# Minibinder mutations against an HTH merR-type domain-containing protein

The target was an HTH merR-type domain-containing protein.

Target sequence: MKKTTLSNSYNDFLSQVKVGIREVSDMTGISVRQLRYWEEKKIITSVDPNSAIRKFTLADIKKAILIKELIDDGYSLDGAAAKVEKRLKNINSLMDLIDLKLIEQ

Starting binder sequence: MFRRAFDRHAEITEELFEAGLPLAPPEEREEVRRQHREYRRRRREARGSGDLRRSLAALIPDPDEFVELIAELL

In silico complex, binder last:
């Protein structure tokens, strides 16, 4: 039974698909070297950090794309990552509130 | 402003679904498609709400938190 039913309800399919770092690089245009650096800084996190094979969800890829866009606009890596994290949290909170309105009212 | 950020996130999500579905294990693809249909339904309902800002304000009673959330999405 999956444990992620509440925390990922709006974008559940993004958490279902897992790809390797080469696929992340191909899909984002971010080099493998940069992605490894971002992983070292904990900006993106592989699904199983104990595995020798690094897999990332499409949700991680979405985060990486948004971070790259802010870096291209002049943000530092850490500033971009913080802003994207807050933005994603706020959108998810908003979608949860909308779902509650549709159910309760 | 909020709609603009919401639309950009939705655009990326659709691109990732199209690129990512063939990369999913074959036995998981139908469930991924089902969850994507549910995502589209929820997104359509959220965009169709004429009262999205008011609904958010009603559920976040602290006006400083509400203003901060809206400003971060703009």
């Amino acid at each position: 039974m999956k444990k992620t039913t509440l925390s990922n309800s709006y974008n559940d399919f993004l958490s279902q698909v897992k790809v390797g770092i080469r696929e992340v690089s191909d899909m984002t245009g971010i080099s493998v070297r940069q992605l490894r650096y971002w992983e070292e800084k904990k900006i993106i996190t592989s699904v199983d950090p104990n595995s020798a094979i690094r897999k990332f969800t499409l949700a991680d890829i979405k985060k990486a794309i948004l971070i790259k866009e802010l870096i291209d606009d002049g943000y530092s890596l850490d500033g971009a990552a913080a802003k994207v994290e807050k933005r994603l949290k706020n959108i998810n909170s908003l979608m949860d509130l909308i779902d509650l309105k549709l159910i309760e009212q | 402003m909020f709609r603009r950020a919401f639309d950009r996130h939705a655009e990326i999500t659709e691109e990732l679904f199209e690129a990512g579905l063939p990369l999913a294990p074959p036995e998981e693809r139908e469930e991924v498609r089902r969850q994507h249909r549910e995502y589209r339904r929820r997104r359509r309902e959220a965009r169709g709400s004429g009262d999205l800002r008011r609904s958010l304000a009603a559920l976040i009673p602290d006006p400083d938190e509400f203003v901060e959330l809206i400003a971060e999405l703009l």

None of these binders was made or assayed, and all structures and effects on binding are computed predictions.

## Charged pairs and the target's Leu94–Ile98 surface

The first variant was R8H+L56R. Binder Arg8, in helix 1, had formed a salt bridge with target Glu69, and Leu56, in helix 3, had rested on target Leu94 and Leu97. With this pair included, the binder was predicted to fall far below the working design, still the starting sequence. No reliable pose emerged. Either the lost charge pair or an arginine pressed against leucines could have been responsible.

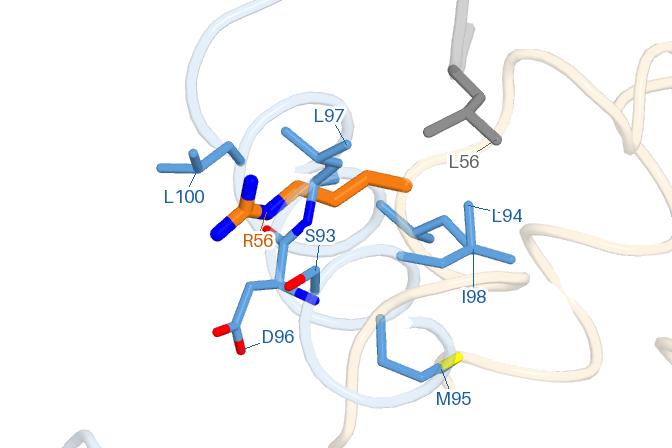
L56R overlaid on the earlier pose near target Leu94 and Leu97, with the old side chain gray, the new one orange and target residues blue. Throughout, dashed lines are the polar contacts of just the one model drawn; some don't hold up in repeat predictions, and the text doesn't count them.

In A46D+E68G, the binder gave up Ala46 of helix 2, which had touched target Ile98, and Glu68 of helix 4, which had paired with target Lys86. Predicted binding became much worse, and the binder could not be placed with confidence. Aspartate probably suited the nonpolar neighbor poorly, while glycine removed a charge and may have loosened its helix.

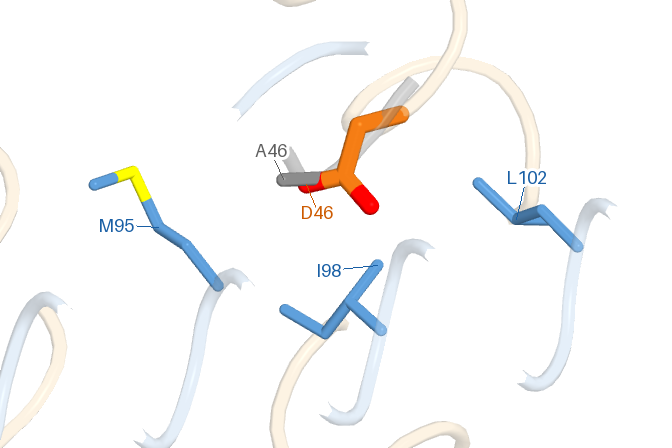
A46D beside target Met95, Ile98 and Leu102.

L52I+E72T altered binder Leu52, which had lain against target Leu94 and Ile98, and Glu72, which had bridged to target Lys83 and touched Lys86. This variant's modelled binding paralleled that of the working design. Ile52 made no lasting contact and Thr72 only grazed target Arg87 and Asn90, although binder Arg42 packed against target Asp99. The Lys83 salt bridge therefore seemed dispensable.

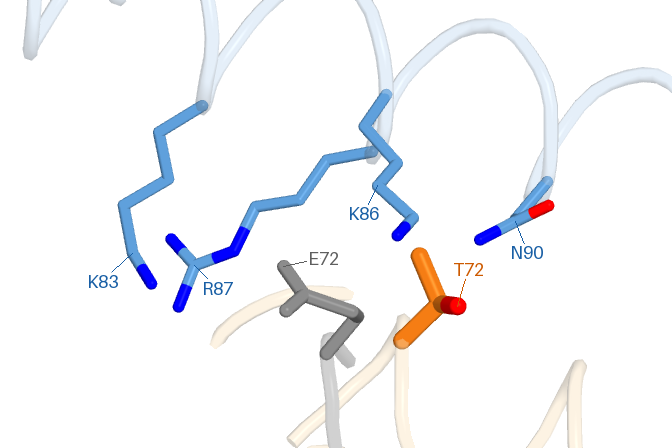
E72T among target Lys83, Lys86, Arg87 and Asn90.

## Binder helix 1 and the surface around target Lys62

H9Y+I12E changed neighboring turns of helix 1. Binder His9 had contacted target Lys62, Leu66 and Ile91, and Ile12 had covered target Lys62, Ile65 and Leu66. The prediction was a probable impairment, with no dependable pose. A carboxylate on a largely nonpolar patch was a plausible cause, but the bulkier tyrosine could also have contributed.

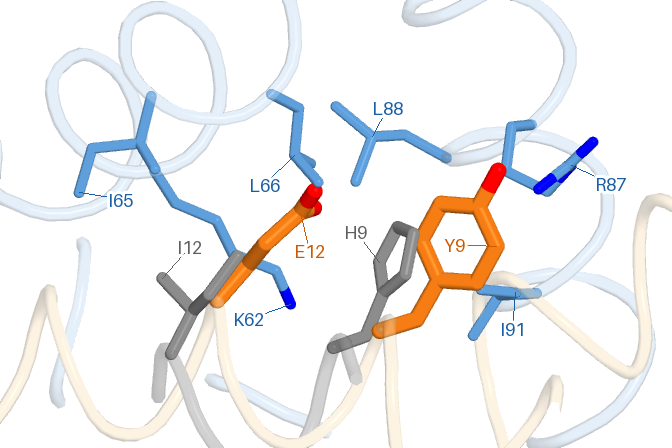
H9Y+I12E overlaid on the earlier pose near target Lys62, Ile65, Leu66 and Ile91.

I12S+L52K replaced the same isoleucine along with binder Leu52, the partner of target Leu94 and Ile98. Carrying both, the binder was expected to underperform the working design by a wide margin. Its placement was again uncertain. Both mutations put polar groups against hydrophobic surfaces, so either could explain the loss.

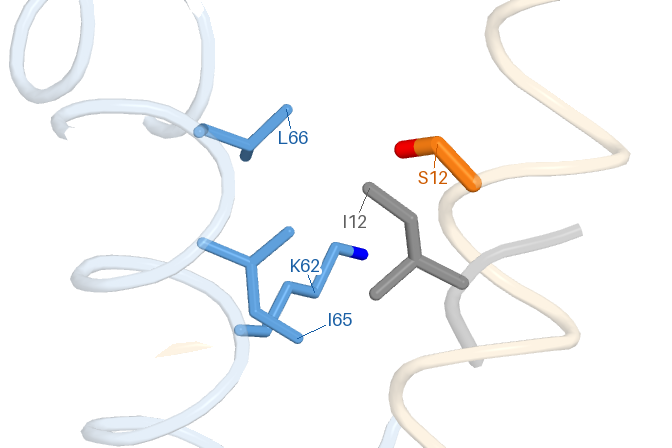
I12S overlaid on the earlier pose beside target Lys62, Ile65 and Leu66.

F17E+E72I removed the binder ring that had leaned on target Phe13, together with the glutamate that had met target Lys83 and Lys86. Here, computed binding dropped steeply, and no trustworthy pose remained. Since threonine had been tolerated at position 72, suspicion fell mainly on the charge at 17, though isoleucine was not cleared.

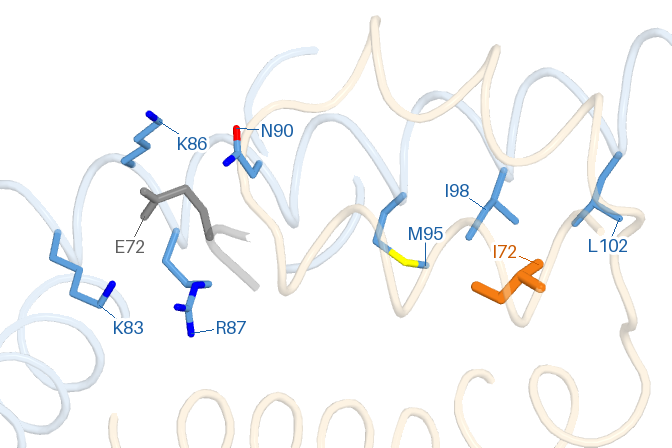
E72I overlaid on the earlier pose, with target Lys83, Lys86, Arg87 and Asn90.

L16A shortened a single helix 1 side chain, which had nestled among target Leu14, Leu58, Ile61 and Lys62. The variant's predicted binding fell far short of the working design's. No convincing complex was obtained, presumably because a methyl group could not fill the hydrophobic hollow that leucine had occupied.

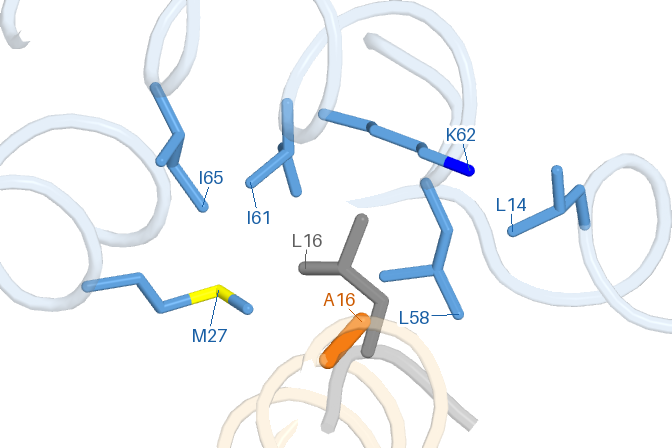
L16A facing target Leu14, Leu58, Ile61 and Lys62.

H9D exchanged the binder histidine that had touched target Lys62, Leu66 and Ile91. The forecast was a large improvement, and the variant became the working design. Asp9 still contacted Lys62 and Ile91, but added a salt bridge to that lysine and a hydrogen bond to target Tyr10. Binder Ala5 also reached target Arg87. A short carboxylate apparently satisfied polar partners that histidine had left unused.

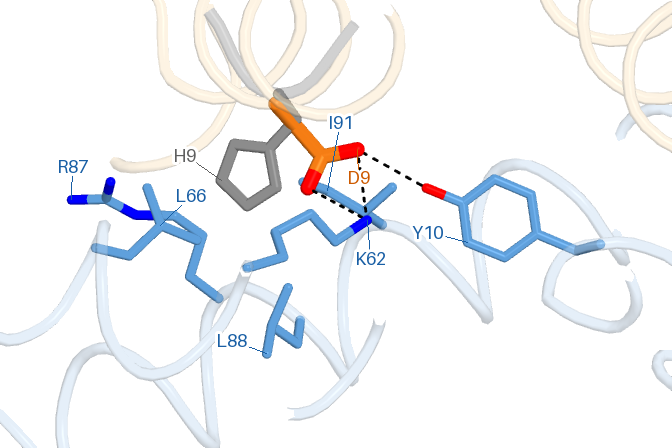
H9D near target Tyr10, Lys62 and Ile91.

## Binder helix 3 and the rim of the interface

E31D+L59M involved binder Glu31, which had brushed target Gln16 from helix 2, and Leu59, which had met target Leu97 from helix 3. With these mutations, the binder was predicted to track the working design closely, and they were not adopted. Both new residues kept their predecessors' contacts, as might be expected from similar chemistry, and binder Val32 gained one with Gln16.

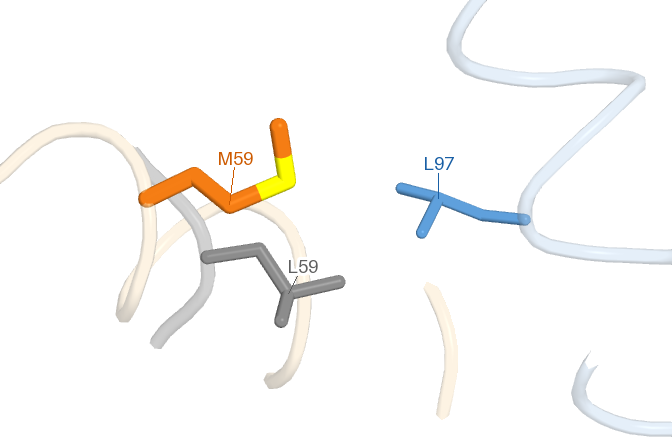
L59M beside target Leu97, with the old binder overlaid on the new pose.

E45H+L56I changed binder Glu45, which had lain on target Leu102, and Leu56, the neighbor of target Leu94 and Leu97. Modelled binding stayed about where it was. His45 only skimmed target Ile98, Ile56 retained Leu94, and binder Ser55 lost its hydrogen bond to target Lys101. Position 56 thus seemed to tolerate a different aliphatic shape.

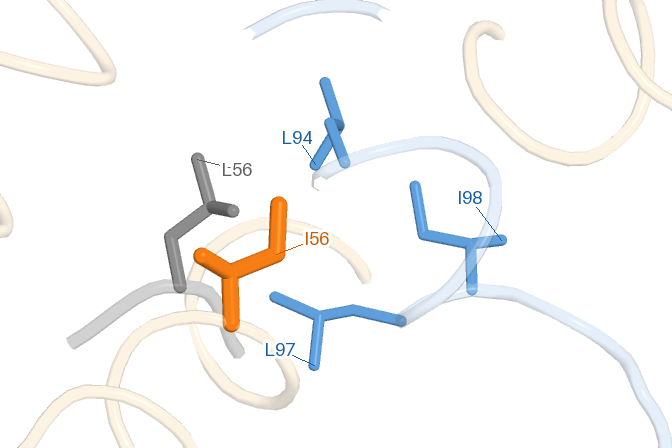
L56I near target Leu94, Leu97 and Ile98.

F2Y added a hydroxyl to binder Phe2, a loop residue that had touched target Leu94 in the starting design but no longer had a stable partner. The variant's computed binding matched the working design's. Tyr2 found no partner either, which probably explained the indifference, and the bond from binder Ser55 to target Lys101 again disappeared.

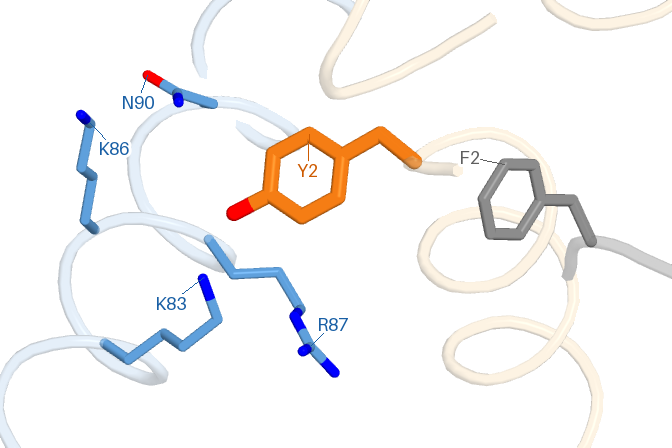
F2Y with target Lys83, Lys86, Arg87 and Asn90, the old binder overlaid on the new pose.

## Around target Tyr10 and Phe13

Q35S+R42L lay in helix 2. Binder Gln35 had contacted target Asp12, Phe13 and Gln16 and hydrogen-bonded to the Phe13 backbone, while Arg42 had paired with target Asp99. A probable improvement was predicted, and both mutations were carried forward. Ser35 kept Phe13 and hydrogen-bonded to Gln16, and Leu42 settled against target Thr4, Thr5 and Leu6. Binder Val32 and Leu52 gained target Phe13 and Lys101, respectively, while Ser55 lost target Lys101 and Leu56 lost target Leu94. New packing at the target's N-terminus may have outweighed the salt bridge, but neither mutation was tried alone.

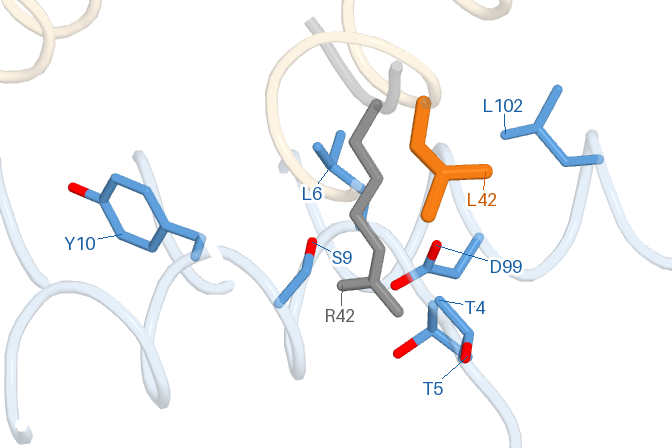
R42L with target Thr4, Thr5, Leu6 and Asp99.

D9E+F17Y enlarged binder Asp9, which had engaged target Tyr10, Lys62 and Ile91, and Phe17, the partner of target Phe13. With both present, the binder was expected to trail the working design badly. The new residues kept the same contacts, although binder Ala5 and Leu73 parted from target Arg87 and Asn90. These small differences did not explain so large a loss.

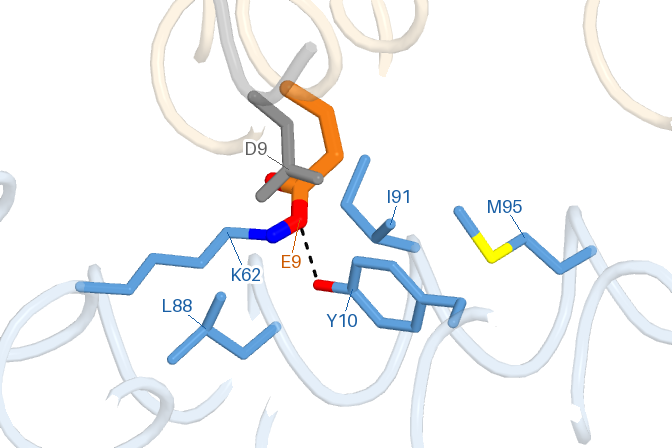
D9E near target Tyr10, Lys62 and Ile91.

## The ends of the target chain

F6Q+E45Q replaced binder Phe6, which had covered target Leu94, Met95 and Ile98, and Glu45, still on target Leu102. Predicted binding hardly moved, and the working design was retained. Gln45 kept Leu102, but Gln6 had no persistent contact. Binder Ala5 lost target Arg87, and Asp9 packing and Thr13 hydrogen bonding to target Lys62 lapsed. In possible compensation, binder Leu56 and Ile70 reached target Leu94, and Leu73 reached target Met95.

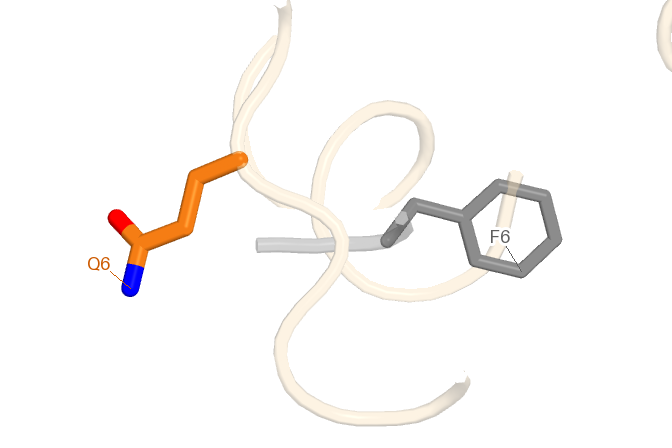
F6Q with the old binder overlaid on the new pose and no target residue near enough to draw.

E31D+D51A combined a change at binder Glu31, barely in reach of target Gln16, with one at Asp51 in helix 3, which had lacked a steady partner. The variant's modelled binding outperformed the working design's, and both mutations were kept. Asp31 remained marginal, whereas Ala51 packed against target Leu102. Binder Ser49 hydrogen-bonded to target Gln105, and Ser55 contacted target Leu97 and bonded to the Ile98 backbone. Binder Leu52 left target Ile98 and Lys101, and Thr13 lost its bond to target Lys62. Because E31D had appeared in a neutral variant, a closer fit allowed by the small, uncharged alanine was the likelier cause, though it was never isolated.

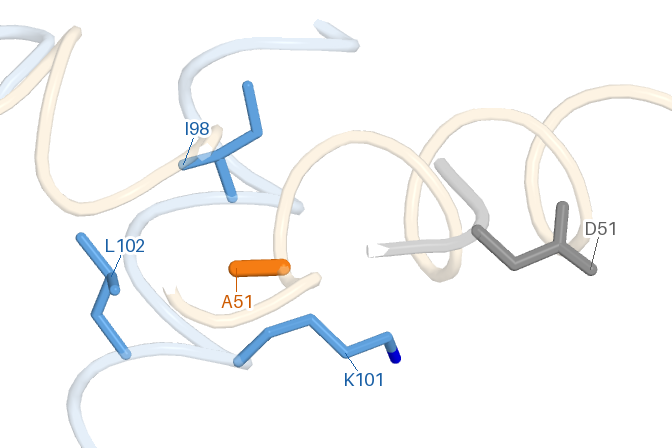
D51A near target Ile98, Lys101 and Leu102, with the old binder overlaid on the new pose.

F2Y+E38A altered the unengaged binder Phe2 and Glu38 of helix 2, which had touched target Thr4. The computed result was a probable impairment. Tyr2 stayed unengaged, and Ala38 met target Tyr10 instead, while binder Asp9 lost Tyr10 and Phe6 lost target Ile98. New contacts from binder Thr13, Val32 and Ser35 to target Lys62, Gln16 and Ser9, respectively, apparently did not compensate. F2Y alone had been neutral in an earlier design, which pointed tentatively to E38A.

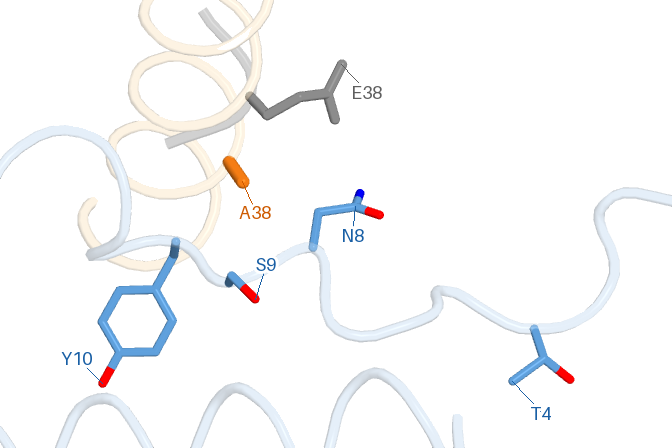
E38A near target Thr4, Ser9 and Tyr10.

A24K+S55F enlarged binder Ala24, a loop residue grazing target Val17, and Ser55, which had fitted against target Leu97 and Ile98 and hydrogen-bonded to their backbone. With this pair, the binder was predicted to bind far more weakly than the working design. Lys24 packed on Val17 and bonded to the target's Gln16 backbone, and Phe55 touched target Leu97 and Lys101 without the serine's hydrogen bonds. Binder Phe6 lost target Ile98, and Leu23 lost target Val19 and Glu23. The added bulk may have disturbed the fit at either site.

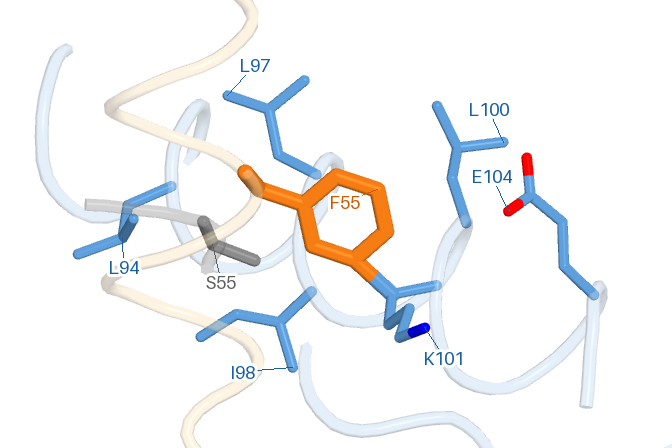
S55F beside target Leu97, Ile98 and Lys101.

## What the target wants from a binder

The best design carried H9D+E31D+Q35S+R42L+D51A. It had a confidently modelled interface and was predicted to bind far better than the starting design.

Final binder sequence: MFRRAFDRDAEITEELFEAGLPLAPPEEREDVRRSHREYRRLRREARGSGALRRSLAALIPDPDEFVELIAELL

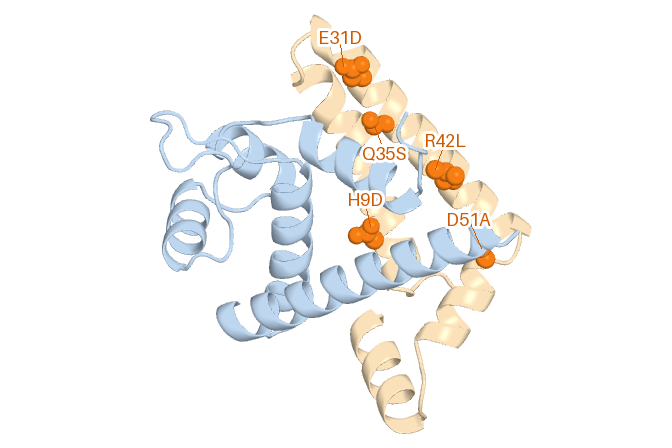
The final complex, with the target pale blue, the binder pale orange and side chains that differ from the start as orange spheres.

The clearest predictions concerned binder helix 1. They favored leucine over alanine at position 16, against target Leu58 and Ile61, and aspartate at 9, between target Tyr10 and Lys62. Paired mutations also suggested keeping hydrophobic Ile12 on target Ile65 and Leu66, and Phe17 on target Phe13.

Along helices 2 and 3, the predictions favored Ser35 together with Leu42, and probably Glu38, facing the target's N-terminal region. Toward its C-terminus they favored small binder residues, Ala51 and Ser55, with aliphatic side chains at 52 and 56. Binder positions 2, 6, 31, 45, 59 and 72 tolerated at least one substitution.

On the less certain evidence of paired mutations, the predictions argued against new charges at binder positions 12, 17, 46, 52 and 56, against added bulk at 24 and 55, and against giving up the salt bridges of Arg8 and Glu68. Even a conservative pair, D9E+F17Y, was predicted to be costly despite preserving both residues' contacts.